# Designing a nanobody against a DUF6504 domain-containing protein

The target is a bacterial DUF6504 domain-containing protein.

Target sequence: MKPSGFNPKARWDRHIPEDADASQQELLDEKIKVLAFFNSGKILPRLFIWRDKKYRVRATTYAWQERQGAETINRFSVYTGSDLYQLSFSNTTYGWRLDKILT

Starting nanobody (VHH), numbered sequentially along the chain: QLQLVESGGGLVQAGGSLRLSCTASGFTYLAGWFRQGPGKEREFVASILLEYDIPYYADSVKGRFTISRDNAKNTLYLQMNSLKSEDTAVYYCAARSRPGPPRLTNRSSYDYWGKGTRVTVSS

A model of the two together, with the target as the first chain:
């Protein structure tokens, strides 16, 4: 893996499982709206709307890809100033989801 | 490969303060503190995402404890103020160096652990 997280040209086929913890009961898997910058194969989320509230992405602390058949899912750990969130983007449906809260 | 050595534990009266240190031998991505009180499971206290200086605290210590670090000395600190008897525990420094999104409060997110330093808060 590249030092700054996964490159858009990064290797496929590897998923690093997260361990369960007390916050796992807050799996969300909700559709969201995301303002993102797409530049040279990188996806840079900047802001998302969840349950009618706006969240600014202050930092993307980790990014990686999962490949499931022909579908590539891009996942992001983002810091909003209060919490860490996991977002995902599907290269097949072009939809964004809030997967879970990491904090 | 990563070695973590805690120091600064001791006996302190309720309401007092204590500062724990944890010296690492190398790079870490996520570092934090857990504690284990008598007869209890090891529980999360505080963490910091080192690249971003983003701290996170358990609700039970929020406002009383402060996590920080000194990059030049590869040292992580836990400043503990307004100590209570329920803060009595062995405090463990922990670090994650493997890639992937961390679950900050989960013990299994941390690959490396110190041997602990004992904090006793007397009333």
């Amino acid at each position: 893996m590249k030092p700054s997280g996964f490159n858009p040209k990064a290797r496929w086929d590897r998923h690093i499982p997260e361990d369960a913890d007390a916050s796992q009961q807050e799996l969300l898997d909700e559709k969201i709206k995301v303002l993102a910058f797409f530049n040279s194969g990188k996806i840079l989320p900047r802001l998302f709307i969840w349950r009618d509230k706006k969240y600014r992405v202050r930092a993307t602390t980790y990014a990686w890809q999962e490949r499931q058949g022909a579908e590539t899912i891009n996942r992001f750990s983002v810091y909003t100033g209060s919490d860490l969130y996991q977002l995902s983007f599907s290269n097949t449906t072009y939809g964004w989801r809030l997967d879970k809260i990491l904090t | 490969q990563l070695q973590l050595v805690e120091s600064g534990g001791g006996l302190v009266q309720a309401g007092g303060s204590l500062r724990l240190s944890c010296t690492a031998s190398g790079f870490t991505y996520l570092a934090g503190w857990f504690r284990q009180g008598p007869g209890k499971e090891r529980e999360f206290v505080a963490s910091i995402l080192l690249e971003y200086d983003i701290p996170y605290y358990a609700d039970s210590v929020k406002g009383r404890f402060t996590i920080s670090r000194d990059n030049a000395k590869n040292t992580l600190y836990l400043q503990m103020n307004s100590l209570k008897s329920e803060d009595t525990a062995v405090y463990y420094c922990a670090a994650r160096s493997r890639p992937g999104p961390p679950r900050l409060t989960n013990r299994s997110s941390y690959d490396y652990w110190g041997k602990g330093t004992r904090v006793t808060v007397s009333s």

All structures and outcomes here are computed predictions, not measurements, and real binding may differ.

1. The starting nanobody is the first parent sequence, and it cannot be placed reliably on the target, so its contacts are unknown. What does P101D do, exchanging a proline in the binder's CDR3 loop for an acidic side chain? Result: The candidate ranks lower and is dropped. Its placement is also uncertain, leaving no contacts to explain the decline.

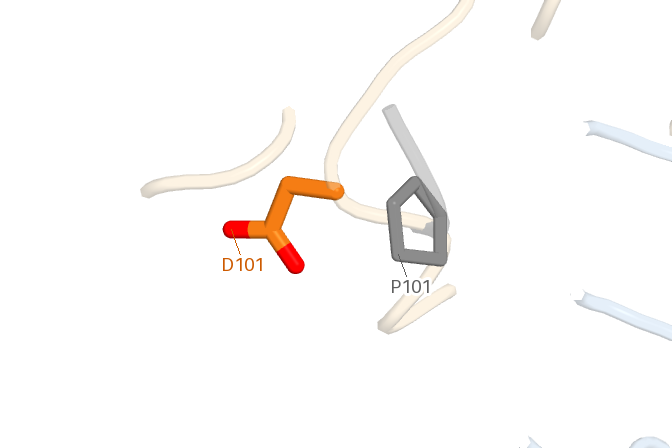
P101D, with the old binder laid onto the new pose and no target residue near enough to draw; close-ups show the old side chain in gray, the new one in orange and target residues in blue. Here and below, any dashes link polar atoms that lie close in one sampled model; some don't hold up in repeat predictions, and the text doesn't count them.

2. Binder Y52 lies in the CDR2 loop and has no known partner. How does Y52R fare, trading its aromatic ring for a long, positively charged side chain? Result: It ranks lower, so Y52 stays. No dependable arrangement of the two proteins emerges to suggest why.

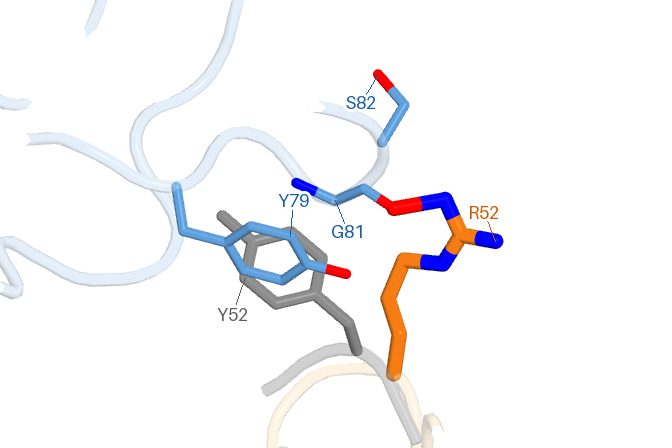
Y52R, with the old binder laid onto the new pose, beside target Y79, G81 and S82.

3. What about Y52L, which puts a smaller, nonpolar side chain at the same CDR2 position? Result: Leucine also ranks lower than the parent sequence and is discarded. The complex remains unsettled, and the cause is unknown.

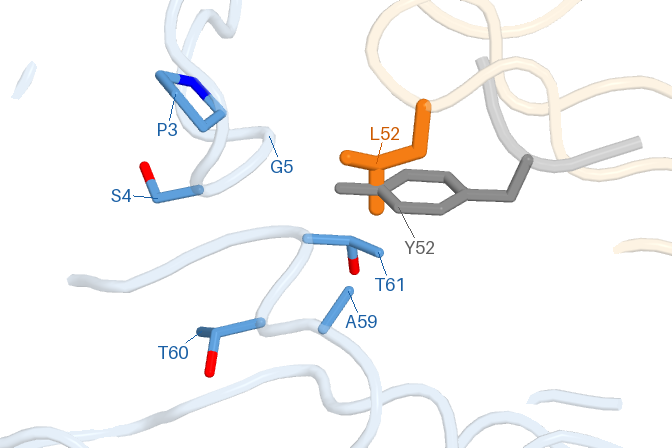
Y52L, shown with target residues including A59, T60 and T61.

4. Binder R103, in CDR3, likewise has no assignable contacts. What follows from R103S, which shortens the side chain and removes its charge? Result: The replacement ranks lower, and arginine is retained. The prediction is too uncertain to tie the loss to a particular interaction.

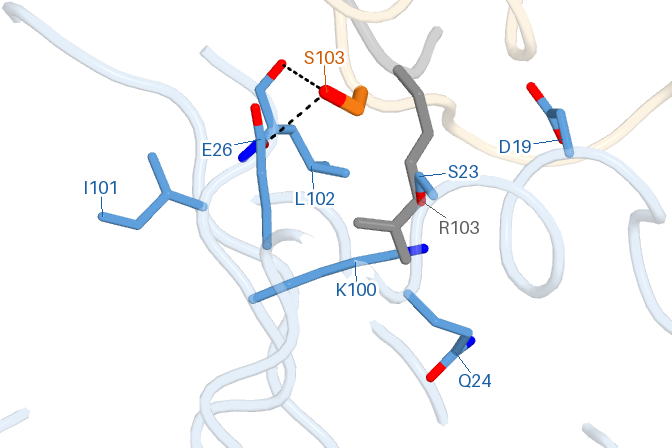
R103S, shown with target residues including E26, K100, I101 and L102.

5. In CDR2, the partners of binder I54 are undetermined. How does I54Y compare, with a broad aromatic ring in place of a branched aliphatic group? Result: This candidate ranks lower and is set aside. It has no trustworthy position on the target, so the fit of the ring cannot be judged.

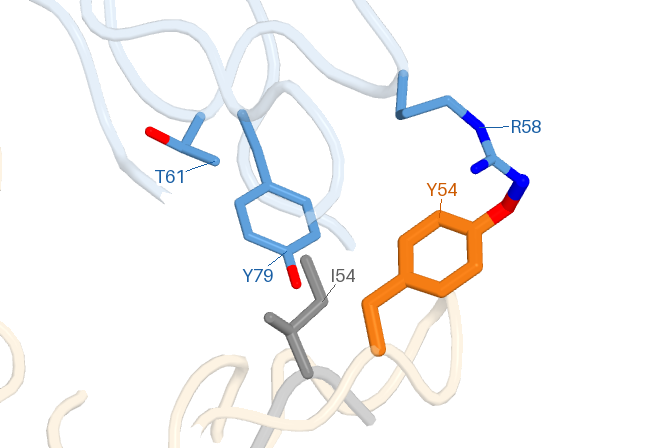
I54Y, shown with target R58, T61 and Y79.

6. Binder P99 is another CDR3 residue without an established contact. What happens with P99F, which frees the backbone from the proline ring and adds a large hydrophobic group? Result: Phenylalanine ranks lower, leaving the parent sequence unchanged. The docking is still ambiguous and offers no explanation.

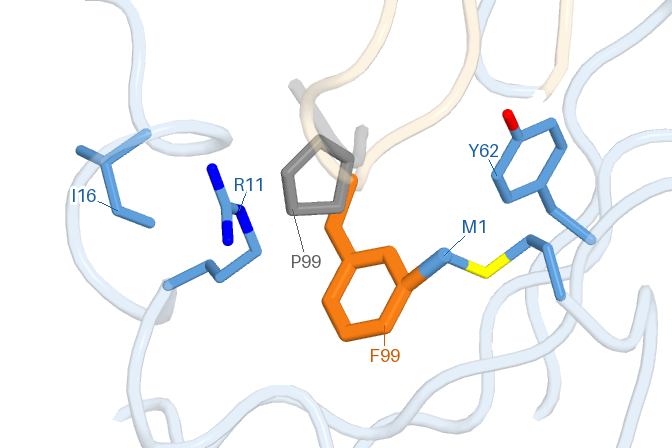
P99F, shown with target M1, R11, I16 and Y62.

7. Binder P101, in CDR3, still has no identifiable partner. What does P101A do, reducing the side chain to a methyl group? Result: The candidate ranks far higher and becomes the parent sequence. The nanobody now takes a well-defined position, with A101 resting against target W64, in a strand, and target L102, in a loop. A small nonpolar group plausibly suits this hydrophobic patch, and losing proline may let CDR3 adjust to it. Aspartate also removes the proline yet ranks lower, so backbone freedom alone seems insufficient.

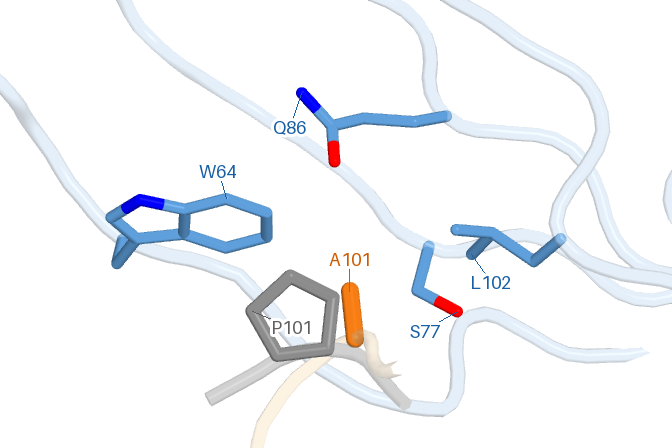
P101A, with the old binder laid onto the new pose, among target W64, S77, Q86 and L102.

8. In the new parent sequence, CDR3 residue L104 lies against target L84 and T103, and its backbone forms a hydrogen bond with the backbone of target L102. How does L104H fare, bringing in a polar ring? Result: It ranks far lower and is rejected. The nanobody loses its defined position. Histidine could in principle make the same backbone bond, which suggests that leucine's hydrophobic fit helps hold this segment in place.

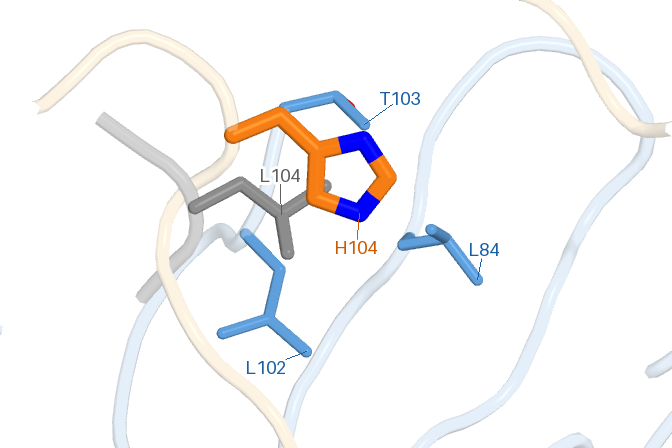
L104H, shown with target L84, L102 and T103.

9. Asparagine branches much as leucine does but ends in a polar amide. What does binder L104N do to the contact with target L84 and T103? Result: This too ranks far lower, and L104 stays. Again the binder cannot be placed with confidence. Two polar side chains of different shapes give the same outcome, pointing to a need for nonpolar surface here.

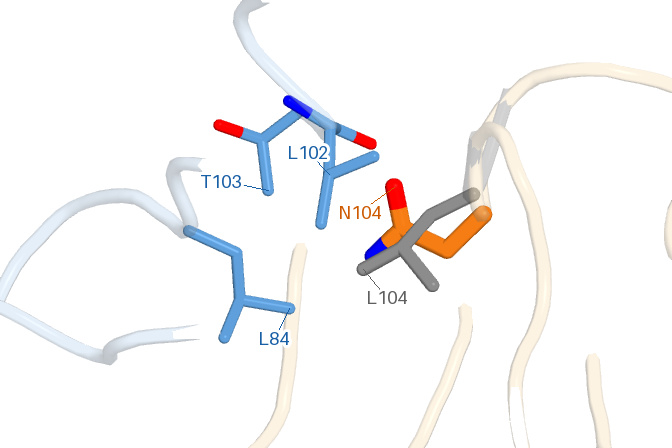
L104N, laid onto the earlier design's pose, with target L84, L102 and T103.

10. Binder G100, in CDR3, only grazes Y62 on a target strand. What comes of G100I, which adds a bulky hydrophobic side chain where there is none? Result: The candidate ranks far lower and is dropped, its orientation on the target now uncertain. Isoleucine may crowd the interface, or its branching may resist a backbone shape that glycine adopts easily.

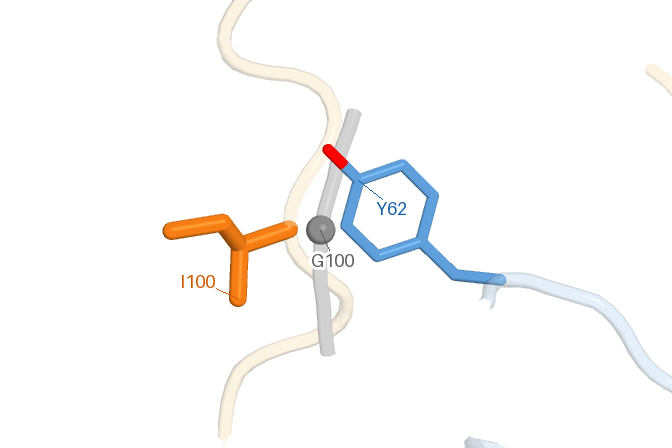
G100I, laid onto the earlier design's pose, with target Y62.

11. How does G100D compare, giving that same binder glycine at the edge of target Y62 a short acidic side chain? Result: Aspartate ranks lower than the parent sequence, so glycine is kept. The binder shifts, D100 settles against target Y62, and the backbone of binder P99 gains a hydrogen bond to that tyrosine. Meanwhile, binder Y56 loses its hydrogen bond to the backbone of target T103. Taken with G100I, this suggests that making room for a side chain costs more than the added contacts return.

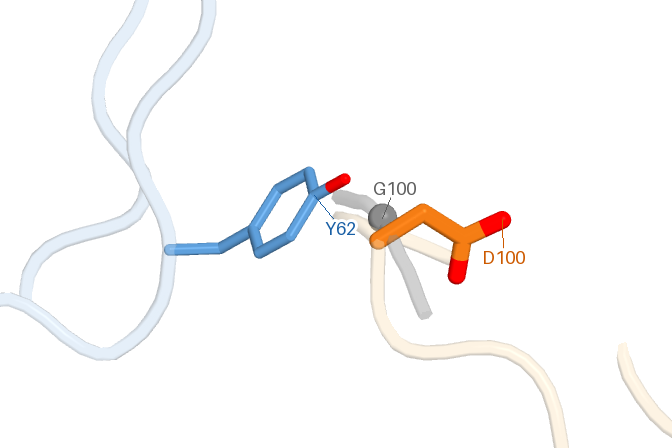
G100D, shown with target Y62.

12. Binder P102, in CDR3, makes only glancing contact with target L102. What is the effect of P102Y, which offers a large aromatic surface in place of the rigid proline? Result: Tyrosine ranks far lower and is not kept. The prediction no longer settles on a complex. Since P102 contributes so little direct contact, its value may lie in shaping the loop between binder A101 and L104.

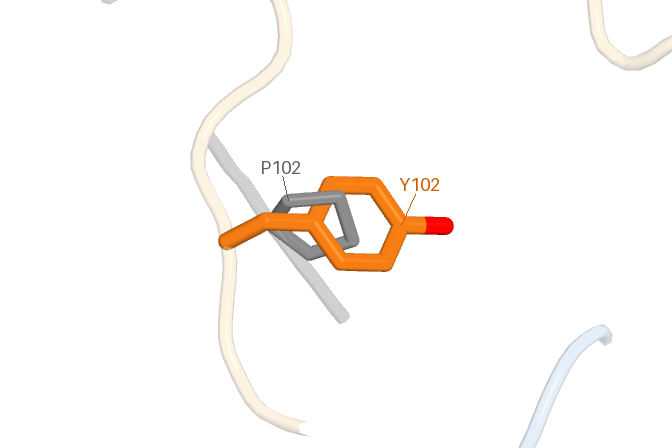
P102Y, laid onto the earlier design's pose, with no target residue near enough to draw.

13. In CDR3, binder P99 sits against target Y62. What happens with P99R, which introduces a long, flexible, positively charged side chain? Result: The candidate ranks higher, and R99 joins A101 in the parent sequence. Arginine keeps the contact with target Y62, while the binder shifts and its Y56 loses the hydrogen bond to the backbone of target T103. Arginine can lie favorably along an aromatic ring, which may account for the gain, though no added contact confirms this. P99F, tested before the binder has a defined position, is not a direct comparison.

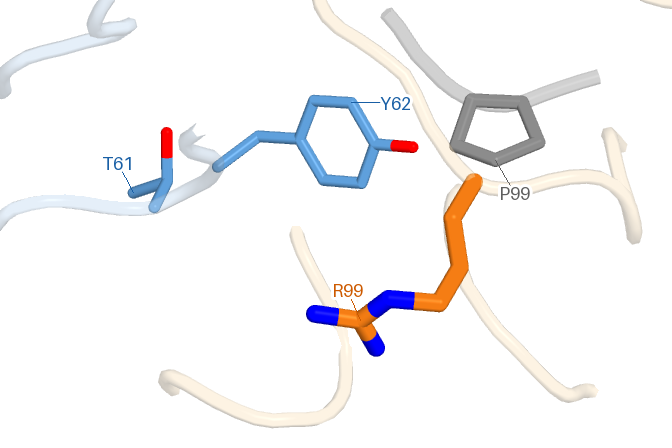
P99R, shown with target T61 and Y62.

14. Binder Y52, in CDR2, now leans on target T61 and forms a hydrogen bond with that strand residue's backbone. How does Y52L fare in this setting? Result: It ranks far lower, and tyrosine remains. The binder's placement becomes unreliable. Leucine has neither the flat ring nor the hydroxyl, so it probably cannot supply the same combination of surface contact and hydrogen bonding.

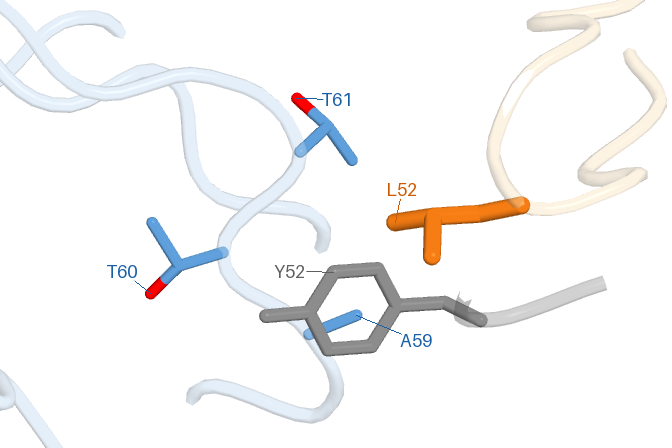
Y52L, shown with target A59, T60 and T61.

15. Nearby in CDR2, binder I54 nestles against Y79 on a target strand. What does I54E do, replacing a hydrophobic group with a negative charge? Result: Glutamate ranks far lower and is discarded, and no clear binding mode survives. A likely reason is that a carboxylate is costly to shield from water and a poor partner for an aromatic face.

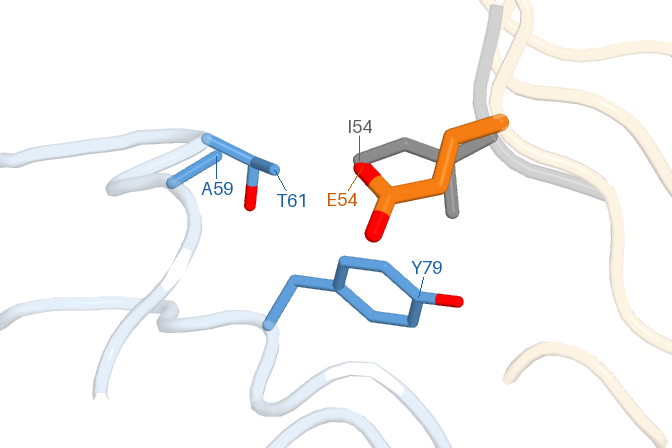
I54E, laid onto the earlier design's pose, with target A59, T61 and Y79.

16. Binder P55, at the end of CDR2, makes no consistent contact with the target. What follows from P55I, which exchanges proline for a branched hydrophobic residue? Result: This replacement ranks higher and is carried into the parent sequence. I55 has no lasting target contact either, but the binder shifts and its L49 leaves target L84. The contacts do not explain the gain. One possibility is that removing proline lets the neighboring binder residues I54 and Y56 sit more comfortably.

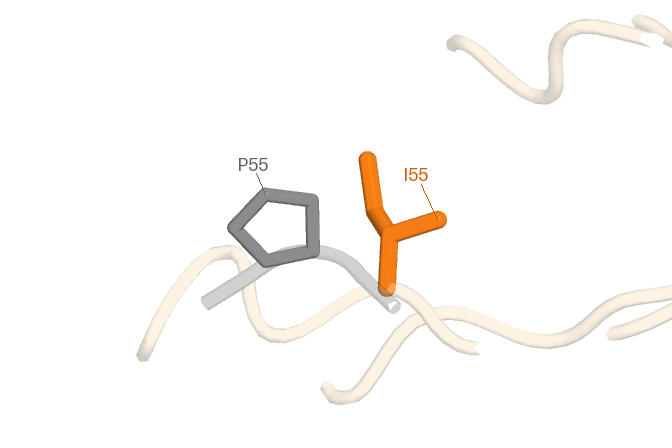
P55I, with no target residue near enough to draw.

17. Binder P102, in CDR3, still just brushes target L102. How does P102R compare, putting a flexible, charged residue there? Result: The candidate ranks far lower, so proline stays. R102 makes the same faint contact, and the binder moves on the target. Contacts alone do not account for the drop, but with tyrosine and arginine both disfavored, proline's compactness or backbone constraint probably matters.

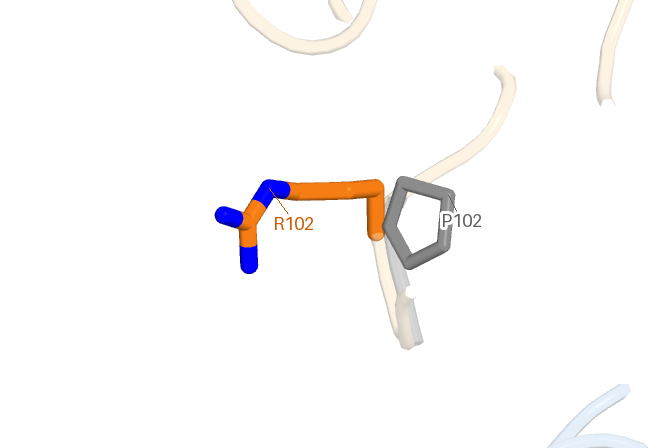
P102R, with the old binder laid onto the new pose and no target residue near enough to draw.

The best design overall combines P55I, P99R and P101A. It ranks far higher than the starting nanobody, and its interface is predicted with confidence.

Final sequence: QLQLVESGGGLVQAGGSLRLSCTASGFTYLAGWFRQGPGKEREFVASILLEYDIIYYADSVKGRFTISRDNAKNTLYLQMNSLKSEDTAVYYCAARSRRGAPRLTNRSSYDYWGKGTRVTVSS

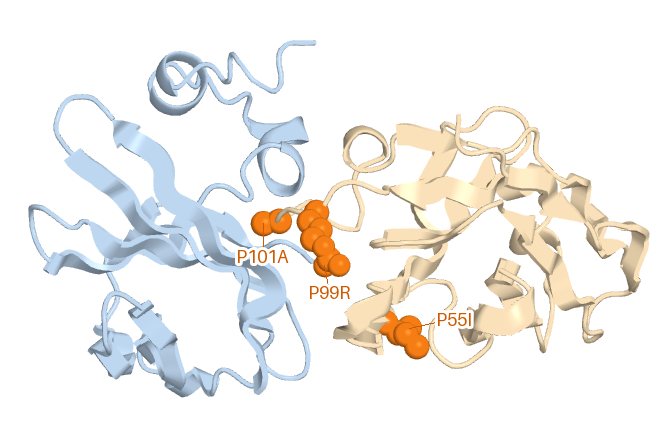
The whole final complex, with the target in pale blue, the binder in pale orange and the side chains changed by P55I, P99R and P101A as orange spheres.

The predictions favor a binder that covers the target's strand residues T61, Y62, W64, Y79 and L84, together with its loop residues L102 and T103. In the binder's CDR3, they favor a small nonpolar A101 against target W64 and arginine at 99 against target Y62. Hydrophobic binder L104 meets target L84 and T103 while pairing its backbone with target L102. Binder R103 also touches target L102 and forms a salt bridge with target E26, which argues for a long, positive side chain, although its only replacement is tested before the interface is defined.

In and around CDR2, the predictions favor tyrosine at 52, for contact and hydrogen bonding with target T61, and hydrophobic I54 against target Y79. In the final model, binder L49 also rests on target T61, and binder Y56 lies against target T103, again with a hydrogen bond to its backbone. Neither of these two positions is tested by replacement. Isoleucine is preferred to proline at binder position 55, apparently for indirect reasons.

The binder changes to avoid, according to the predictions, are polar residues at 104, a negative charge at 54, loss of the tyrosine at 52, and larger side chains at G100 or P102. Those last two residues hardly reach the target, yet they appear to maintain the loop shape that brings their neighbors onto its aromatic and hydrophobic surface.